# An antibody Fv against an alpha-L-fucosidase C-terminal domain

The surface this antibody covers is a patch of short strands and their connecting loops, with small nonpolar side chains set among charged ones. It belongs to an alpha-L-fucosidase C-terminal domain-containing protein from the PVC group, possibly a single domain of it. All structures here, and every gain, loss or tie in binding, are computed estimates rather than measurements.

Target sequence: MGGRPIRSLVNENLAPYCQEDIRFTVKEGNLYAFVLARPTKDIVIKTLATGGLYEDEIARVSMLGSDERIEWNRSAAGLAIKLPQTLPGQRVVGFEIPAQ

Starting Fv: VH: DVQLQESGPSLVKPSQTLSLTCSVTGDTGSFFVWSWIRKFPGNRLEYMGYVLINDDTEYNPSLKSRISITRDTSKNQYYLDLNSVTTEDTATYYCANMDLDYWGQGTLVTVSA VL: DIVLTQSPATLSVTPGNSVSLSCRASQSVRSYLHWYQQKSHESPRLLIKAASTRVSGIPSRFSGSGSGTDFTLSINSVETEDFGMYFCQQSKKAILTFGGGTKLEIK

Modelled complex:
């Protein structure tokens, strides 16, 4: 953003977010984590680290709009998710973490 | 099963950079976080820091201006660089996963003139 | 930073007797407290995870208890292979910390 007005740029689908920008919602006890920019590398959600504010155990992680098995690990460093092979949609990628 | 092995010099001169390699073999696909720990003479353990699968790092504040942890996934290796060492950096260095249930054998590094 | 204080620093015991080792945290670590054994010239070995869960392959004479700030490792009927160093370690915060250790030695 420095040095160039955003309004003078080509009107492309530039994301104002990066893949480290995560939005959470809760629905029917299930946690949803939305990666607000299409990820290009492995994902780490630091706010879901063990010992943090999300106290429930995480037993499963799935990607919305996909049957791909998600490889993940939760530690004091965060919830780490290996970049899925096929991402649904074009920008936002959602993960479902069912209630325990 | 997973096995970790540290390698590098056993003797480093003061003011130099200590550089170690951790080689990981076995089920390497199950690793998400790679850690370095050291044990000083007198049996004190210090967690040095980690690198994540997205290459993010976090370092012990006591070391953060001197430490770098990096990895090369094509070789299943990760690395410790500790700059400007002194004799107080003499320790046995271990690599491990984040849960500290898999440890390397450890390598003694002596910092001496 | 979370400081873990282990006591006693040294514990002398005759094989066959039981012992308890203490670990106290400077702030609550809930159940994110783990116990390790380290024998001479070996790497640390995880004994107990999450305060009380014995790791597969660890003898049943080892048990852990406690939560929050006060934790205990118990060894019933100490055997000669149990002598060595014992460390507690917290994983509540990402920069992990260890206690100063308890040396278990033959009386």

Numbering is sequential along each chain. Residues marked heavy or light belong to the antibody, and all others to the target.

At the start, heavy Phe32 lies across Glu71, Trp72, Asn73, Ala80 and Lys82. CDR-H2 covers Asp42, Val44 and Lys46, several heavy residues surround Ala77, and the light chain meets Thr50, Gly51 and Glu55. Each design is built on, and compared with, the best so far, called the template.

## CDR-H1 and the surrounding loops

We begin with heavy p.Phe31Leu, at a CDR-H1 residue that only grazes Lys82. Its predicted consequence is that binding improves, and this design becomes the template. Heavy Leu31 has no lasting contact with the target, so contacts do not explain the gain. The smaller side chain may suit the loop itself.

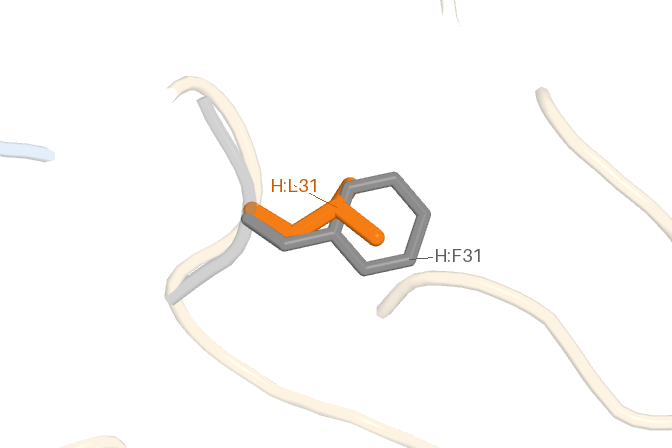
Heavy p.Phe31Leu, with the old side chain gray and the new one orange; target residues, blue in these close-ups, are too distant to appear here. Dashes in these pictures mark polar contacts in a single prediction; the text goes by what most predictions agree on, which may be fewer bonds.

Now look at heavy p.Asn54Asp + light p.Leu96Gly. Heavy Asn54 rests against Val44, and light Leu96 brushes Ala76. The prediction is sharply reduced binding, with no reliable placement of the antibody. A negative charge near Asp42 could be unfavorable, and glycine could leave a cavity beneath CDR-L3, but the effects cannot be separated.

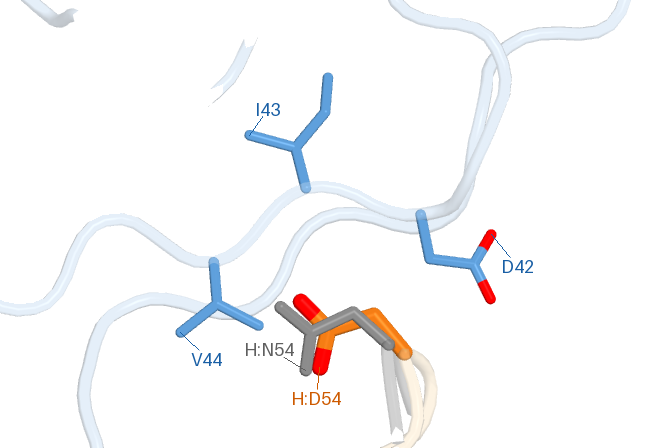
Heavy p.Asn54Asp, overlaid on the template's pose, beside Asp42, Ile43 and Val44.

In heavy p.Phe32Tyr + heavy p.Glu58Asp, the first swap changes the ring spanning Glu71, Trp72, Asn73, Ala80 and Lys82, and the second an acid with no stable target contact. There is reason to expect stronger binding, and both enter the template. Heavy Tyr32 keeps those neighbors and adds a hydrogen bond to the Trp72 backbone. Heavy Asp58 has no steady partner, and heavy Leu52 loses touch with Ala77. The new bond is a plausible cause, though neither swap is tested alone.

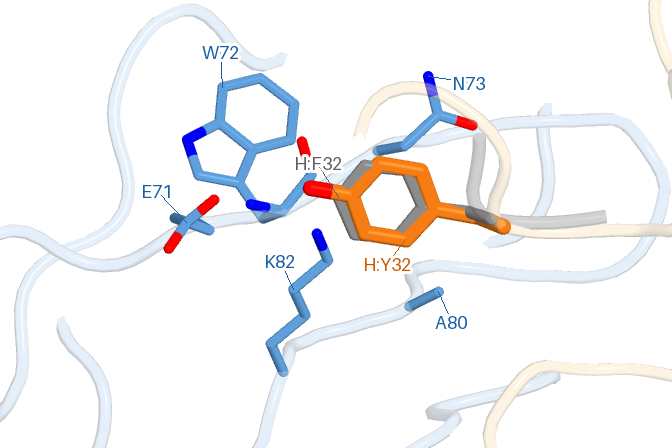
Heavy p.Phe32Tyr among Glu71, Trp72, Asn73, Ala80 and Lys82.

## CDR-H2 over Val44 and Ala77

Heavy p.Leu52Pro replaces the leucine lying against Val44. The computed consequence is that binding worsens greatly, and no dependable pose emerges. Proline shortens the nonpolar side chain and constrains the backbone, so it probably spoils the fit of CDR-H2.

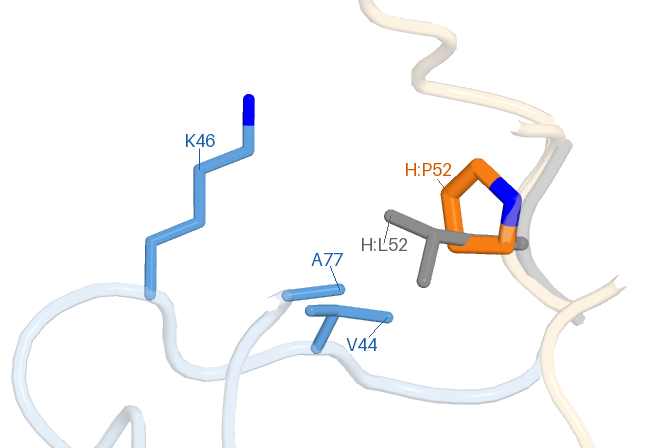
Heavy p.Leu52Pro near Val44, Lys46 and Ala77.

Consider heavy p.Tyr50Lys + light p.Leu96Pro, where the tyrosine contacts Ala77 and the leucine skims Ala76. This pair is predicted to reduce binding severely, leaving the complex uncertain. Lysine may bury a charge beside an alanine, and proline may distort CDR-L3. Either could be responsible.

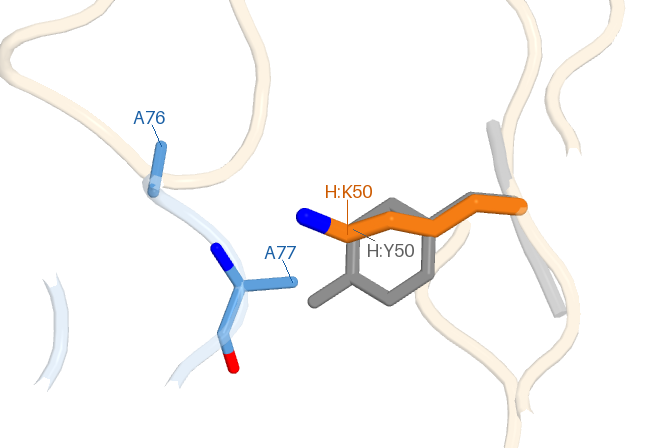
Heavy p.Tyr50Lys, superimposed on the template's pose, with Ala76 and Ala77.

Heavy p.Gly29Tyr + heavy p.Leu52Phe alters a glycine whose backbone hydrogen-bonds to Lys82 and the leucine against Val44. We should expect far weaker binding, and the model finds no convincing arrangement. Both swaps add a ring, so crowding at either site is possible.

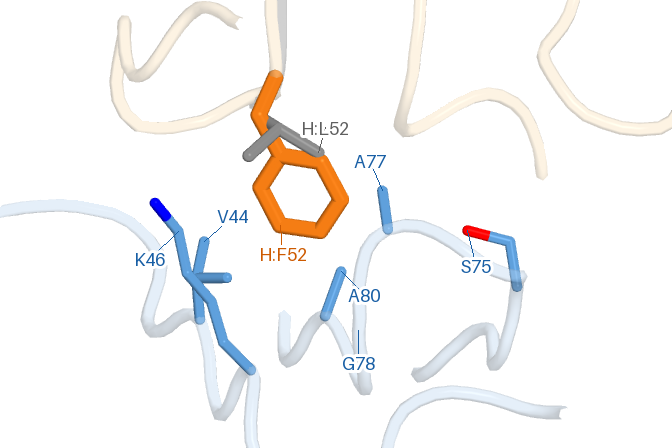
Heavy p.Leu52Phe with Val44, Lys46, Ser75, Ala77, Gly78 and Ala80.

## The stretch from Glu71 to Ala77

Heavy p.Asp99Asn changes a CDR-H3 residue at the edge of contact with Ser75. In the prediction, binding worsens, so the template stands. Heavy Asn99 holds no steady target contact. Because the two side chains are nearly the same shape, the charge probably matters, perhaps in organizing the short loop.

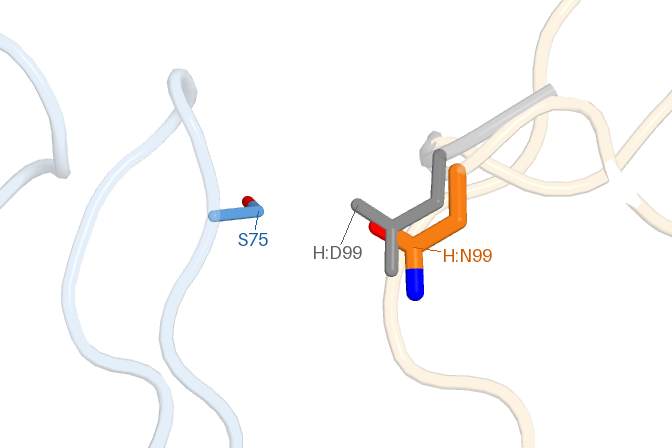
Heavy p.Asp99Asn near Ser75.

Take heavy p.Tyr32Met, at the ring that covers the strands and bonds to the Trp72 backbone. The predicted call is reduced binding. Methionine reaches the same residues, and heavy Leu52 regains Ala77, but the hydrogen bond disappears. A flexible chain probably covers this surface less well than a flat ring does.

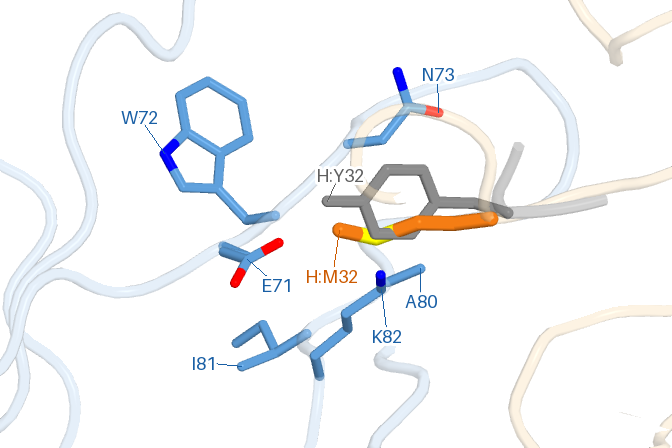
Heavy p.Tyr32Met with Glu71, Trp72, Asn73, Ala80, Ile81 and Lys82.

Heavy p.Tyr50Asn replaces the CDR-H2 ring that leans on Ala77. There is reason to expect stronger binding, and this design becomes the template. Heavy Asn50 scarcely reaches Ala77, but heavy Leu52 returns to it and heavy Asp58 forms a salt bridge with Lys46, while heavy Ile53 loses Ala80. Removing bulk seems to let the loop settle differently, so the benefit probably comes through the neighbors.

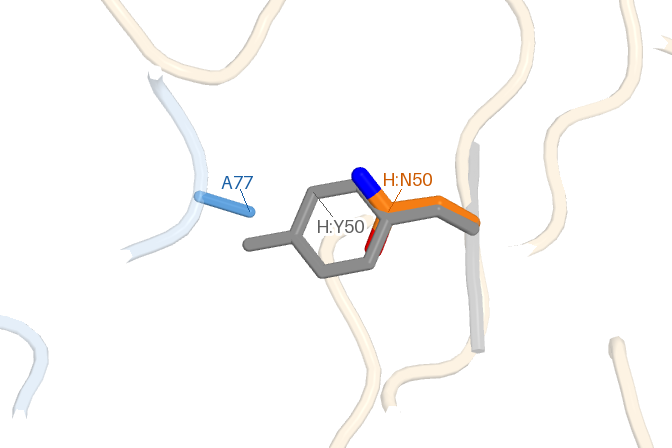
Heavy p.Tyr50Asn beside Ala77.

Heavy p.Asp99Gln returns to the aspartate that brushes Ser75. Here computed binding worsens greatly, with no trustworthy pose. Like asparagine, glutamine lacks the charge, and it is also longer. Together the two results suggest that CDR-H3 needs a short acid here, despite its slight contact with the target.

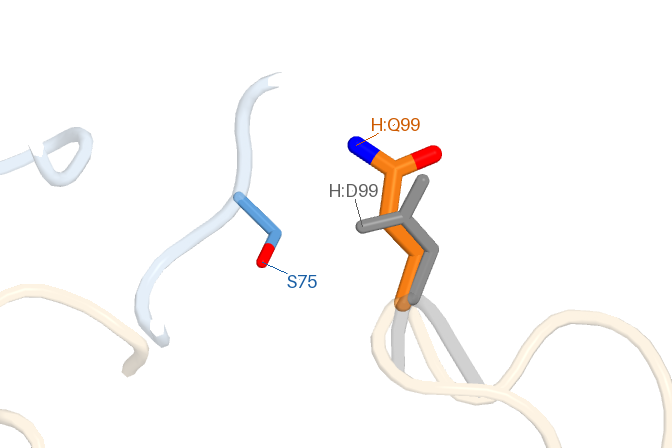
Heavy p.Asp99Gln, overlaid on the template's pose, near Ser75.

## The light-chain side and the Lys82 edge

Look next at light p.Lys93Arg, where a CDR-L3 lysine just reaches Ala76. It is predicted to do essentially nothing to binding, and the template keeps lysine. Arginine makes the same glancing contact, as one might expect when one long, positive side chain replaces another at the rim.

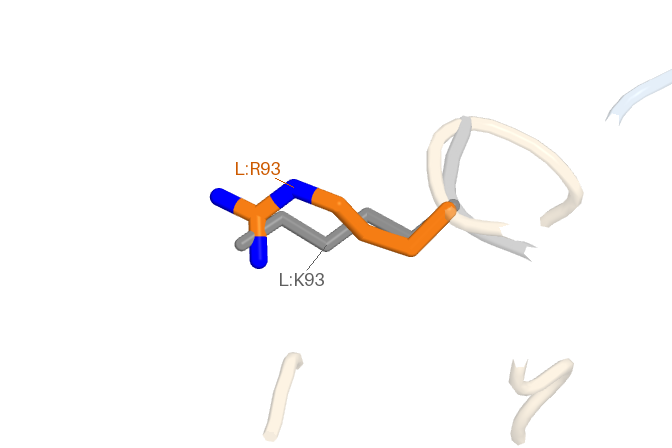
Light p.Lys93Arg, with no target residue near enough to be drawn.

Heavy p.Gly29Tyr + light p.Tyr32Gly changes the glycine bonded to Lys82 and the CDR-L1 ring covering Thr50 and Gly51. Binding is expected to be far weaker, and the antibody finds no clear position. Losing the ring presumably uncovers that target loop. However, heavy Tyr29 also appears in an earlier pair that fared as poorly, so the cause stays open.

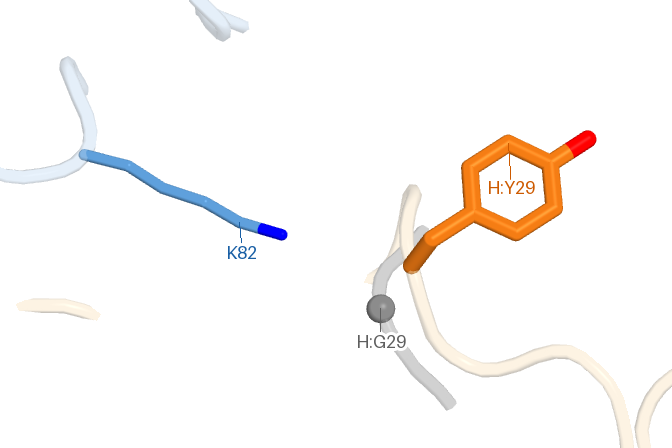
Heavy p.Gly29Tyr, laid onto the template's pose, near Lys82.

Light p.Ala94Met lengthens a CDR-L3 residue that lightly touches Ala76 and Ala77. The modelled consequence is that binding worsens. Methionine does press against Ala76, but heavy Met98 loses Ser75 and Ala76, and heavy Tyr32 loses Glu71. The larger side chain appears to win its contact by displacing the heavy chain.

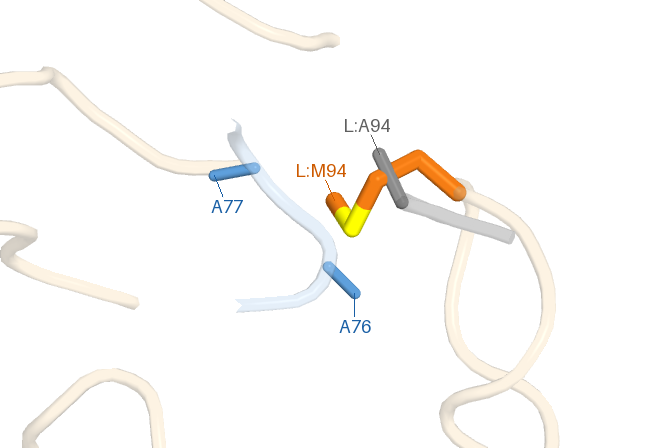
Light p.Ala94Met beside Ala76 and Ala77.

## The heavy loops across the strands

Consider heavy p.Leu52Tyr, at the leucine that now bridges Val44 and Ala77. The prediction is greatly reduced binding, without a credible pose. Tyrosine is probably too bulky for the gap. Read alongside proline and the pair containing phenylalanine, this suggests a site that fits leucine's size and shape closely.

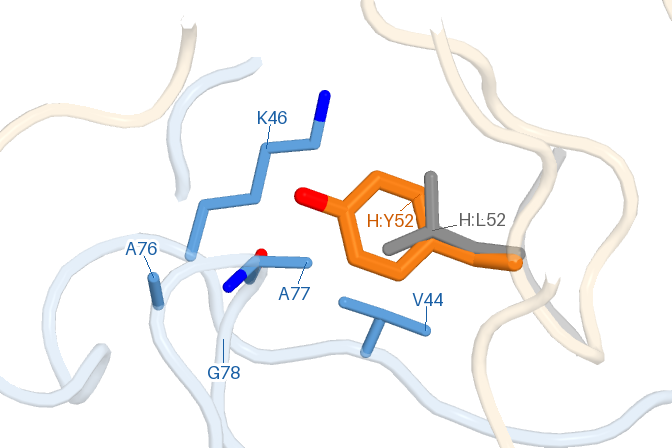
Heavy p.Leu52Tyr with Val44, Lys46, Ala76, Ala77 and Gly78.

Heavy p.Gly29Asn adds a side chain where the backbone bonds to Lys82. We should expect binding that is about as strong as before, and glycine stays. The hydrogen bond survives, since it needs no particular side chain. There is evidently room in the model for a small polar group, which says little about room for tyrosine.

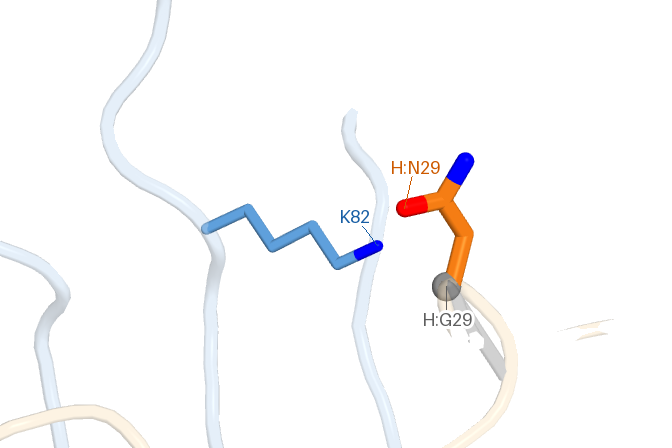
Heavy p.Gly29Asn near Lys82.

In heavy p.Ile53Met + light p.Tyr32Thr, the isoleucine sits against Asp42 and Lys82, and the tyrosine against Thr50 and Gly51. Predicted binding worsens greatly, and the pose is unresolved. Methionine lacks isoleucine's compact branching, while threonine is probably too small to replace a ring. Neither effect is isolated.

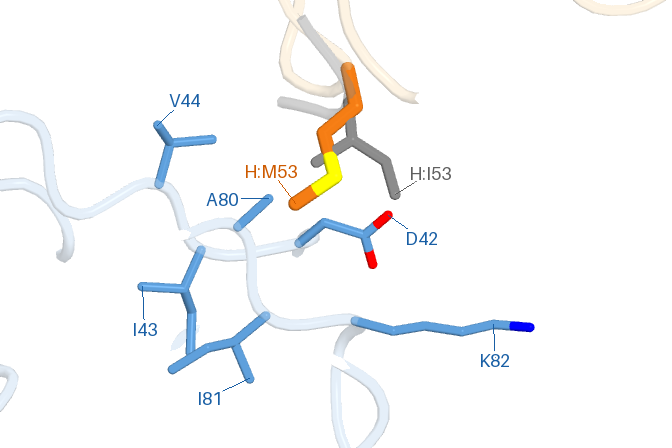
Heavy p.Ile53Met, superimposed on the template's pose, with Asp42, Val44, Ala80 and Lys82.

Take heavy p.Asp56Glu. This aspartate forms a salt bridge with Lys46 in the starting design but only grazes it in the template. The predicted call is little change in binding, and the swap is not kept. The longer acid comes close to the like charge of Glu20, apparently at little cost, perhaps because the site is exposed.

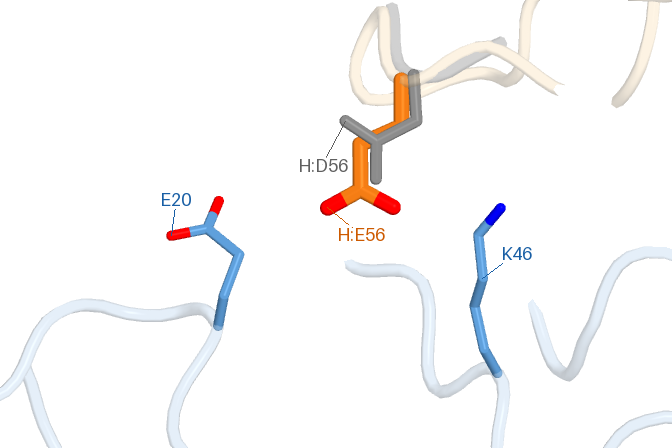
Heavy p.Asp56Glu with Glu20 and Lys46.

Heavy p.Tyr32Trp enlarges the ring that spans the strands and bonds to the Trp72 backbone. There is reason to expect binding neither much stronger nor much weaker, so tyrosine remains. Tryptophan touches the same residues without the hydrogen bond. Its broader face may make up the difference, which methionine apparently cannot.

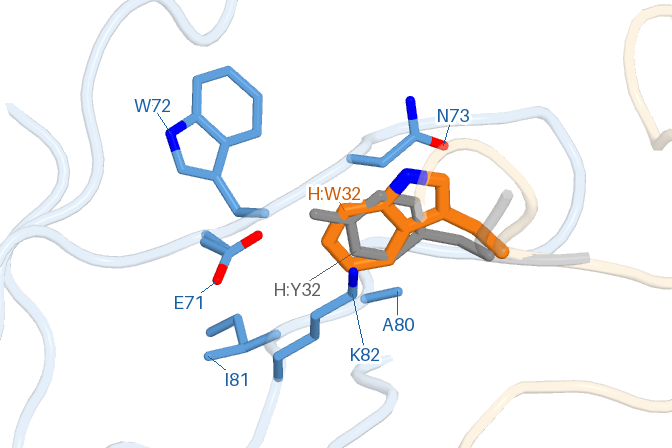
Heavy p.Tyr32Trp among Glu71, Trp72, Asn73, Ala80, Ile81 and Lys82.

## The whole interface

The best design carries heavy p.Phe31Leu + p.Phe32Tyr + p.Tyr50Asn + p.Glu58Asp, with the light chain unchanged. It is predicted to bind far better than the start, and its interface is modelled with confidence.

Final Fv: VH: DVQLQESGPSLVKPSQTLSLTCSVTGDTGSLYVWSWIRKFPGNRLEYMGNVLINDDTDYNPSLKSRISITRDTSKNQYYLDLNSVTTEDTATYYCANMDLDYWGQGTLVTVSA VL: DIVLTQSPATLSVTPGNSVSLSCRASQSVRSYLHWYQQKSHESPRLLIKAASTRVSGIPSRFSGSGSGTDFTLSINSVETEDFGMYFCQQSKKAILTFGGGTKLEIK

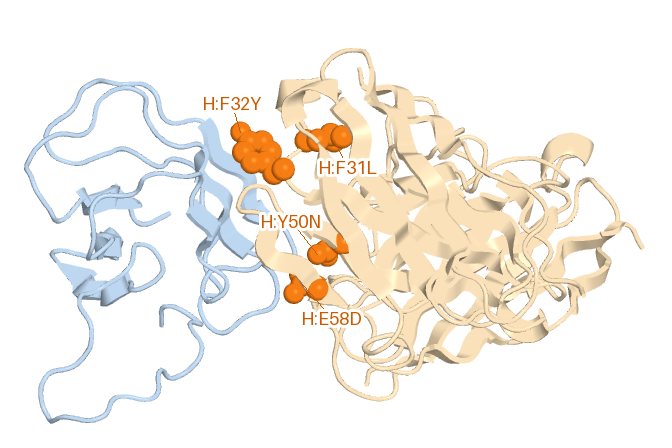
The final complex, with the target pale blue, the antibody pale orange and the side chains that differ from the start as orange spheres.

The predictions favor a broad aromatic side chain at heavy 32, over Glu71, Trp72, Asn73, Ala80 and Lys82: tyrosine with its hydrogen bond, or tryptophan. They favor leucine at heavy 52, between Val44 and Ala77, and asparagine over tyrosine at heavy 50, which leaves heavy Asp58 paired with Lys46. Away from the main contacts, they prefer leucine to phenylalanine at heavy 31, and aspartate at heavy 99.

Heavy Val33 and Met98 supply nonpolar cover around Ala77, and light Arg30 and Lys92 meet Glu55 and Gly51, though none of these is varied. Heavy Ile53, heavy Asn54, light Tyr32 and light Leu96 are changed only in pairs that fare poorly, so keeping them is the cautious reading. Heavy 29, heavy 56 and light 93 tolerate the modest swaps tried.

The predictions argue against proline or an aromatic ring at heavy 52, methionine at heavy 32, an amide at heavy 99, and extra bulk at light 94, where a new contact with Ala76 comes at the heavy chain's expense.